Designing a minibinder against an insect protein phosphatase

The surface covered by the binder consisted of a sheet edge, the largely hydrophobic sheet face beside it, and a flanking helix on a protein phosphatase from Neoptera. The 89-residue starting minibinder paired its first strand with that edge and laid its second helix across the face.

Target sequence: ISLVCFHFFRPECADTSQFQVEDGDVILLATDGVFDNVPDSLLLAELVRAQGSKDPMQLQLVANTIALMARTLAFDETYMSPFAIQARANGISTQGGKPDDITVLLAIVAL

Starting binder sequence: QPANLLKRIEDLAKRIPGFLEFALELLQALLKIVEANPGATVEFRLAFASADEDDEDEDEENAVVTVEGFNADDLRELIERVKELIANQ

Folding the sequences together gives this model.
């Protein structure tokens, strides 16, 4: 089972143009407010909860959970966010989450 | 139900700058997935969520969408409709 991730406003993350998908695969599209604040490990953990789900309420719960987690982390001023880690790798001394628009779309493939 | 999804896209685009362009990228990516899997009817179940500050107290369940499956023809129709909306901005 494969997970596919598309970044809102960062189209080069969508370079998997020839997908072979399986039933239950999860596709995430989100704004930078998600990817800048939620570590990949936490995103993956939530996406696994959506993987293969046939319950629309479970899918919506996972989407809501990701959005709320991103918002909570975005306003944590001492959290070493993915944004802050990347900025420091490029020589910019900063910390904390990055408040930004948060929109989440989950798609589950059904074959 | 392409018409239901289009209406949701239109509603979100009124509140979220750049949402039409986001939706177009989504639909085109989904179409590529459908086209890469010939001989199967590929369907998608979608859920949207937003956590913008302006919406928290009034619209926090703003994307409770139970999405029925879409085929390639549905996706092509939706893509054309979203492109028209972008052109008319």
């Amino acid at each position: 089972i494969s997970l596919v991730c598309f970044h809102f406003f960062r189209p080069e993350c969508a370079d998997t143009s020839q997908f072979q998908v399986e039933d239950g695969d999860v596709i995430l599209l989100a704004t930078d407010g998600v990817f800048d604040n939620v570590p990949d490990s936490l995103l993956l953990a939530e996406l696994v909860r959506a993987q293969g789900s046939k319950d629309p309420m479970q899918l919506q719960l996972v989407a809501n959970t990701i959005a709320l987690m991103a918002r909570t982390l975005a306003f944590d001023e001492t959290y070493m966010s993915p944004f802050a880690i990347q900025a420091r790798a490029n020589g910019i001394s900063t910390q904390g989450g990055k408040p930004d628009d948060i929109t989440v779309l989950l798609a589950i493939v059904a074959l | 139900q392409p018409a239901n999804l289009l209406k949701r896209i239109e509603d979100l685009a009124k509140r979220i700058p750049g949402f039409l362009e986001f939706a177009l990228e989504l639909l085109q990516a989904l179409l590529k997935i459908v086209e890469a899997n010939p001989g199967a009817t590929v369907e998608f179940r979608l859920a949207f969520a937003s956590a913008d500050e302006d919406d928290e107290d009034e619209d926090e369940e703003n994307a409770v969408v139970t999405v029925e499956g879409f085929n390639a023809d549905d996706l092509r129709e939706l893509i054309e409709r979203v492109k028209e909306l972008i052109a008319n901005q």

All structures and outcomes here came from computed predictions, and no affinity was measured. Each round began from the running best, and mutations were carried forward only where stated.

Round 1 introduced p.Glu25Arg/p.Ala40Asp/p.Glu61Leu/p.Ala63Gln at helix and loop positions that had no lasting contact with the target. The change was predicted to help binding and became the running best. Binder Leu61 now rested against target Asn64 and Leu68, with a backbone hydrogen bond to Asn64. Binder Gln63 grazed target Gln60, while the new Arg25 and Asp40 stayed clear. The leucine's added packing was a plausible cause, although no mutation was tested alone.

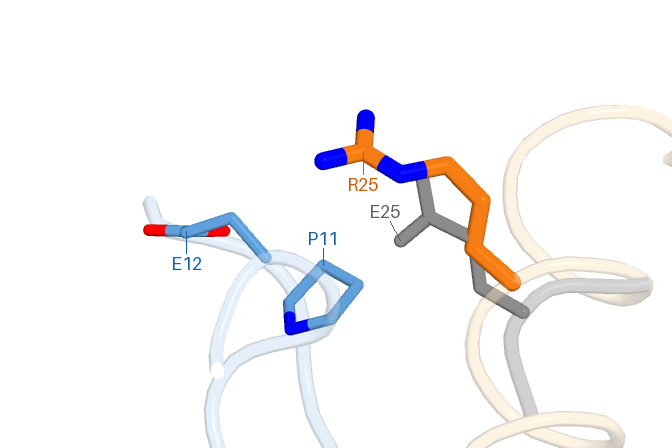
The p.Glu25Arg site, with the old side chain in gray overlaid on the new in orange, and target Pro11 and Glu12 in blue. Here and below, any dashes link polar atoms that lie close in one sampled model; a bond that most other predictions lack is treated as absent in the text.

Round 2 made p.Leu46Ile in the binder's strand, where leucine lay against target Leu105 and Ala107. Owing to this mutation, the modelled complex weakened. Isoleucine only brushed target Leu59, Leu106 and Ala107, suggesting that branching nearer the backbone fitted the sheet face less well.

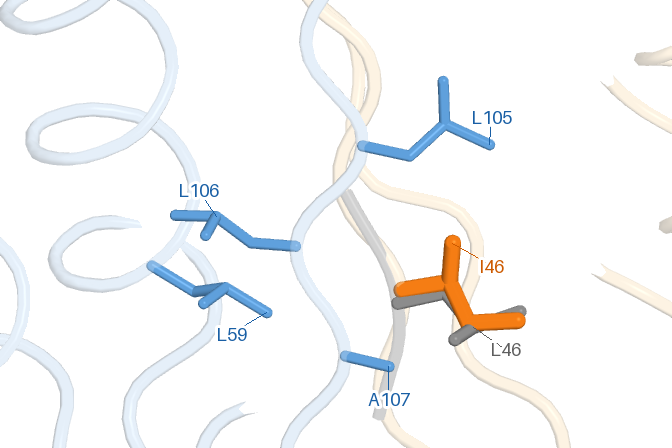
Binder p.Leu46Ile with target Leu59, Leu105, Leu106 and Ala107.

Round 3 tested p.Ala49Leu. This strand alanine sat against Ala63 and Asn64 of the target helix and paired its backbone with target Val104. Versus the running best, the variant was predicted to bind far worse. No reliable bound arrangement emerged, so crowding against the helix could only be inferred.

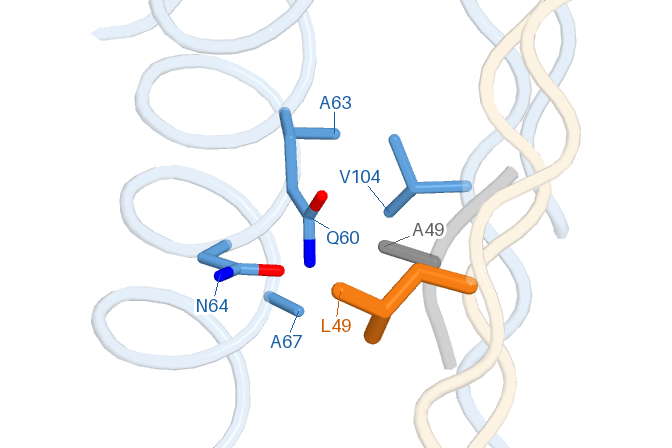
Binder p.Ala49Leu with target Ala63, Asn64 and Val104.

Round 4 combined p.Leu30Gln/p.Ala47Val/p.Ala51Met/p.Val65Arg. The leucine had covered target Leu29, Leu105 and Ala107, both alanines had faced the target helix, and the valine had grazed its Gln60. By prediction, the set greatly impaired binding. The binder shifted and its Gln30 lost the leucine's contacts, although its Val47 and Met51 kept their backbone pairing. Lost hydrophobic cover and extra bulk along the strand may both have contributed.

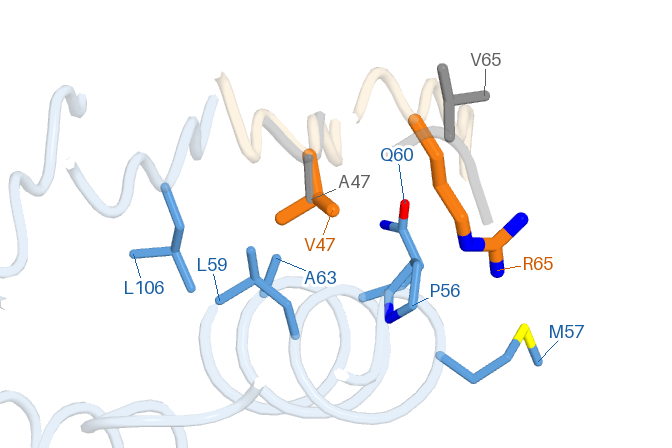
Binder p.Ala47Val/p.Val65Arg with target Pro56, Leu59, Gln60 and Leu106.

Round 5 tried p.Ile33Leu/p.Leu46Gly/p.Ala49Thr/p.Glu58Ser. Binder Ile33 had touched target Thr16 and Ile27, the two strand residues had met the sheet and helix, and binder Glu58 had no regular partner. As a result of these mutations, much predicted affinity was lost. The variant could not be placed reliably. Removing the side chain at 46 and enlarging that at 49 were both possible causes.

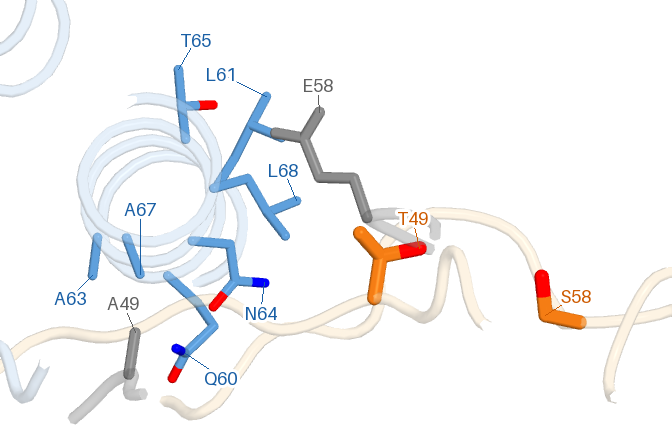
Binder p.Ala49Thr/p.Glu58Ser laid onto the earlier pose, with target Ala63, Asn64 and Ala67.

Round 6 made p.Phe22Asn in the second helix, where the ring lay against target Thr31, Asp101 and Thr103. The change was predicted to help binding greatly and joined the running best. The asparagine kept contact with both threonines and hydrogen-bonded to Asp101, while binder Thr66 gained a hydrogen bond to the backbone of target Pro56. A compact amide probably suited this polar patch better than a ring unable to donate such a bond.

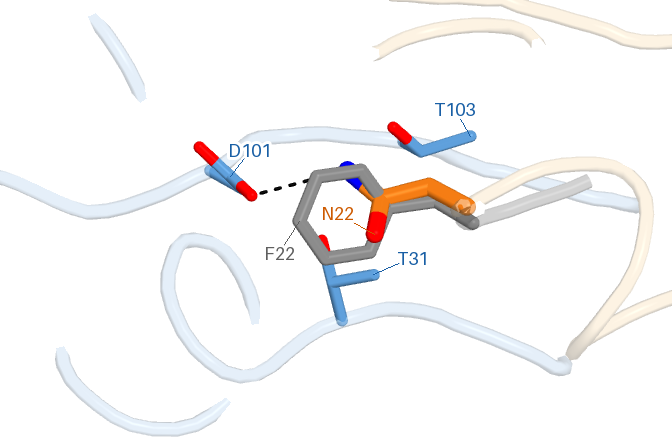
Binder p.Phe22Asn with target Thr31, Asp101 and Thr103.

Round 7 introduced p.Asn37Gln in a binder loop, where asparagine hydrogen-bonded to the backbone of target Phe19 and Val21. With this mutation, the modelled complex held about as before. Glutamine made the same bonds, so the loop apparently had room for a longer amide.

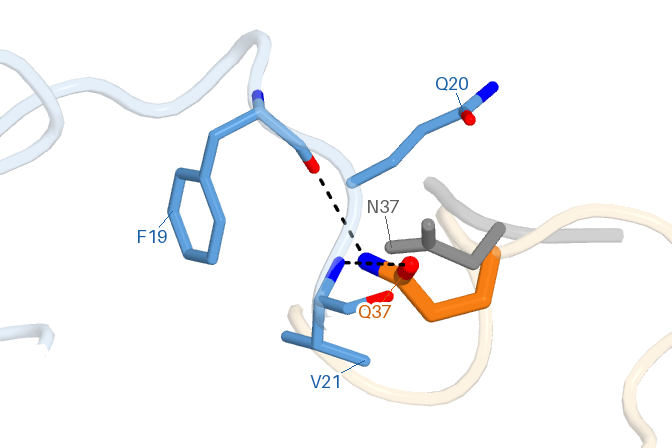
Binder p.Asn37Gln with target Phe19, Gln20 and Val21.

Round 8 combined p.Leu26Val/p.Glu43Lys/p.Ala49Val/p.Ala51Ser. The helix leucine had nestled among target Pro11, Leu29, Ala30 and Thr103 to Leu105, and the other three had paired with the sheet edge. Versus the running best, this design was expected to bind far worse. The pairing survived, but binder Val26 reached only target Leu29 and Leu105, and binder Ser51 lost the alanine's contact with target Ala67 and Arg71. The bond from binder Asn22 to target Asp101 also disappeared. Backbone pairing alone seemed insufficient.

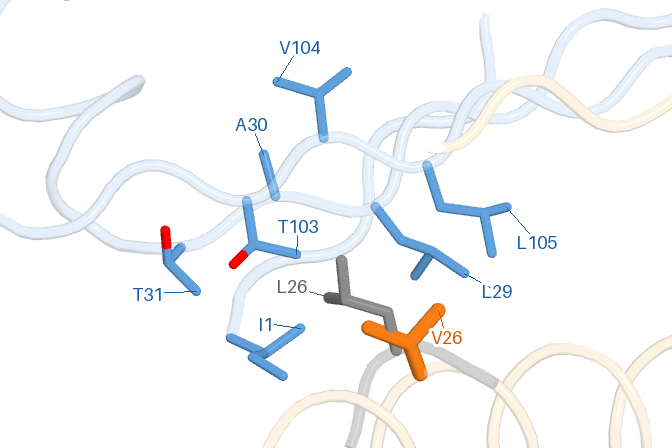
Binder p.Leu26Val with target Leu29, Ala30 and Leu105.

Round 9 tested p.Leu26Ile/p.Phe44Leu/p.Leu46Val/p.Asp52Glu. Both original leucines had covered the sheet face, the phenylalanine had met target Val109, and the aspartate had skimmed target Arg71. The set severely impaired computed binding. The binder moved, its Ile26 now meeting target Leu3, Phe19 and Ile27, and its Glu52 approaching the like-charged target Asp101. Altered branching and repulsion were possible causes that could not be separated.

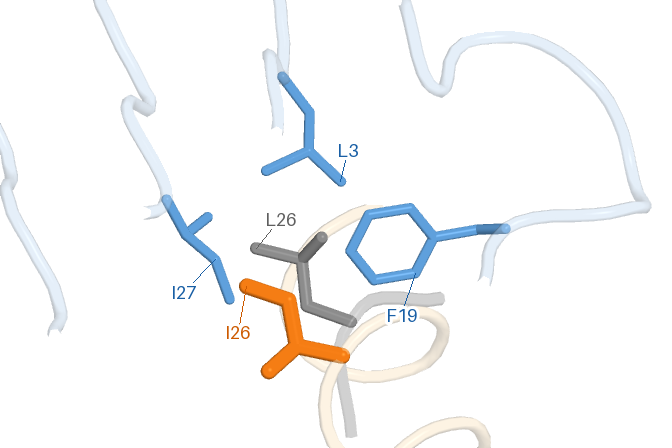
Binder p.Leu26Ile, old laid onto new, with target Leu3, Phe19 and Ile27.

Round 10 made p.Ala47Lys, at a strand alanine that touched target Leu59 and Gln60 and paired with target Leu106. As a result, predicted affinity fell sharply. Lysine kept those contacts and hydrogen-bonded to the backbone of target Pro56, but binder Thr66 lost hold of that proline, and binder Val64 left target Met57. The long side chain probably displaced the binder's own loop.

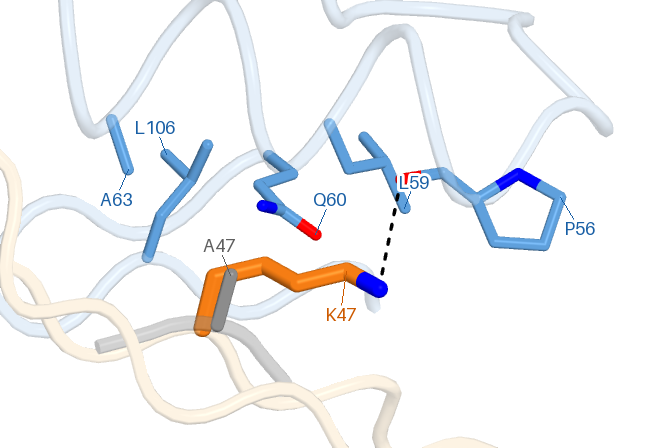
Binder p.Ala47Lys with target Pro56, Leu59 and Gln60.

Round 11 tried p.Lys32His/p.Glu43Trp/p.Glu53Gln/p.Glu68Arg. Binder Glu43 and Glu53 had made backbone hydrogen bonds to target Ala110 and Arg71, respectively, while the others had little or no contact. The change was roughly neutral for predicted binding. Both bonds persisted, and binder Gln53 reached target Phe75, though some contacts elsewhere lapsed. Tryptophan added no packing, suggesting that position 43 served mainly through its backbone.

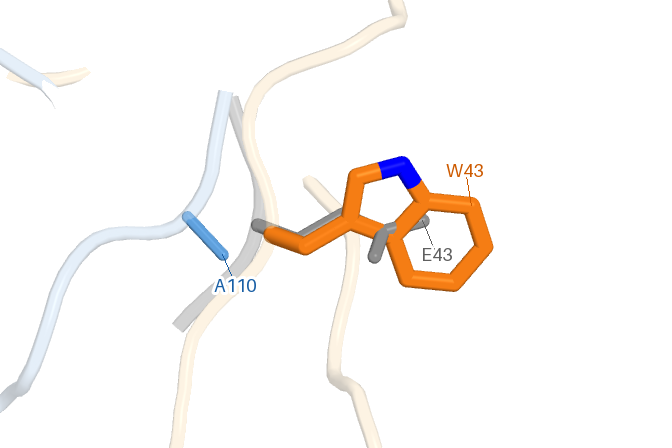
Binder p.Glu43Trp with target Ala110.

Round 12 introduced p.Arg45Lys, where the strand arginine both paired with and leaned on target Ile108. The modelled complex stayed about as strong. Lysine gave up the packing but kept the backbone bond, which presumably mattered more.

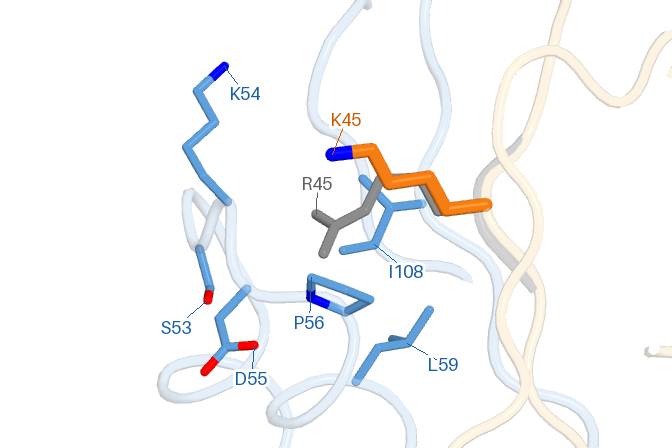
Binder p.Arg45Lys with target Lys54, Leu59 and Ile108.

Round 13 combined p.Phe19Leu/p.Val42Ile/p.Leu61Met/p.Thr66Ile, at residues whose target partners included Thr103, Leu111, Leu68 and Pro56, respectively. Versus the running best, the variant was predicted to bind about equally well. Binder Leu19 and Met61 made only light contact, while the isoleucines still met target Leu111 and Pro56, without the threonine's hydrogen bond. These positions appeared tolerant, although opposing effects could have cancelled.

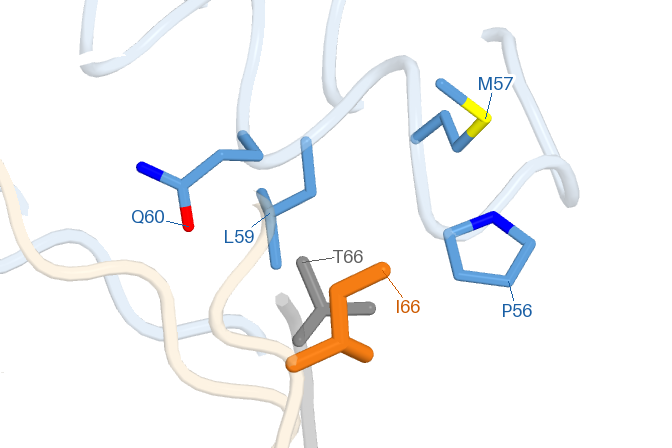
Binder p.Thr66Ile with target Pro56 and Leu59.

Round 14 tested p.Arg8Glu/p.Asn22Thr/p.Ala23Leu/p.Asp54Glu. The arginine had hydrogen-bonded to target Asn64 and the asparagine to target Asp101, while the other two made glancing contacts. The set was expected to impair binding greatly. Both bonds vanished, and binder Thr22 and Leu23 merely brushed target Leu29 and Leu105. Losing these polar anchors was a likely cause, with the share of each unknown.

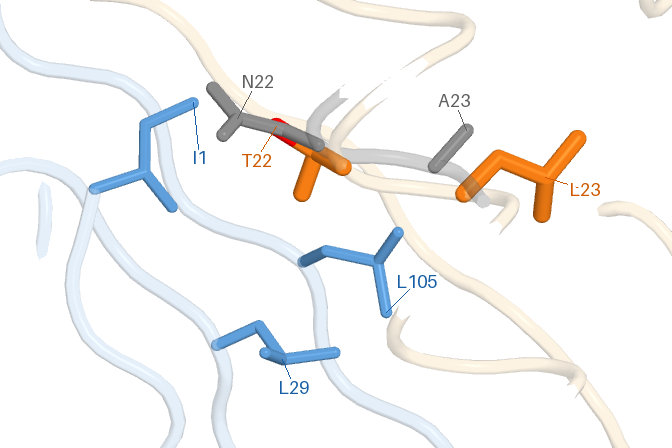
Binder p.Asn22Thr/p.Ala23Leu, old laid onto new, with target Ile1, Leu29 and Leu105.

Round 15 made p.Leu26Tyr at the helix leucine seated around target Leu29 and Leu105. As a result, predicted affinity was lost. Tyrosine kept most of the packing and hydrogen-bonded to the backbone of target Thr31, but binder Asn22 lost its bond to target Asp101. The larger ring may have disturbed the seating of the helix.

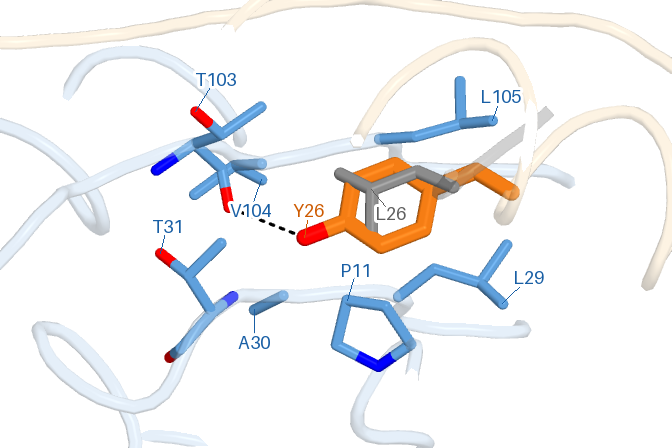
Binder p.Leu26Tyr with target Leu29, Thr31 and Leu105.

Round 16 tried p.Asn22Lys/p.Asn37Thr/p.Ala49Tyr/p.Glu60Thr. The asparagines had bonded to target Asp101 and to the loop around target Gln20, and the other two had contacted target Asn64. The change was predicted to hurt binding badly. Binder Lys22 formed a salt bridge with target Asp101, but the threonines lost their predecessors' hydrogen bonds, and the tyrosine exchanged target Ala63 and Asn64 for Ala67 and Ile102. Any benefit of the charge pair was apparently outweighed.

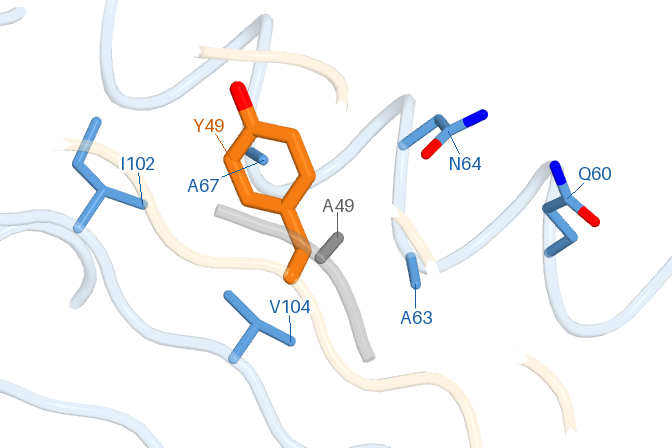
Binder p.Ala49Tyr with target Ala63, Asn64, Ala67 and Ile102.

The best design overall came from round 6 and carried p.Phe22Asn/p.Glu25Arg/p.Ala40Asp/p.Glu61Leu/p.Ala63Gln. Its interface was modelled with confidence, and it was predicted to bind far better than the start.

Final binder sequence: QPANLLKRIEDLAKRIPGFLENALRLLQALLKIVEANPGDTVEFRLAFASADEDDEDEDELNQVVTVEGFNADDLRELIERVKELIANQ

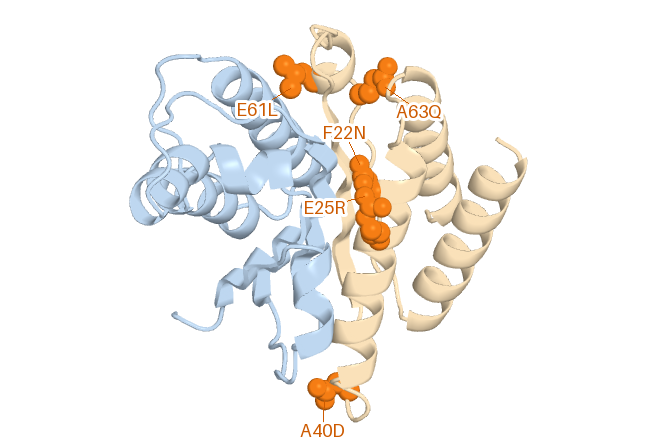
The final complex, with the target pale blue, the binder pale orange and the mutated side chains as orange spheres.

The predictions favored a binder whose strand, from 43 to 51, paired with the target's sheet edge and turned small side chains toward the target helix: alanine at 47 and 49, and probably at 51. Over the hydrophobic face they favored leucine at binder positions 26 and 46, and less certainly at 30. Beside target Asp101 they favored asparagine at 22, the only single mutation that brought a gain. Binder position 37 accepted either amide, and 43 and 45 tolerated some change with their backbone bonds intact. The choices to avoid were bulk at 47 or 49, an aromatic ring at 22 or 26, and branching near the backbone at 46 and probably 26.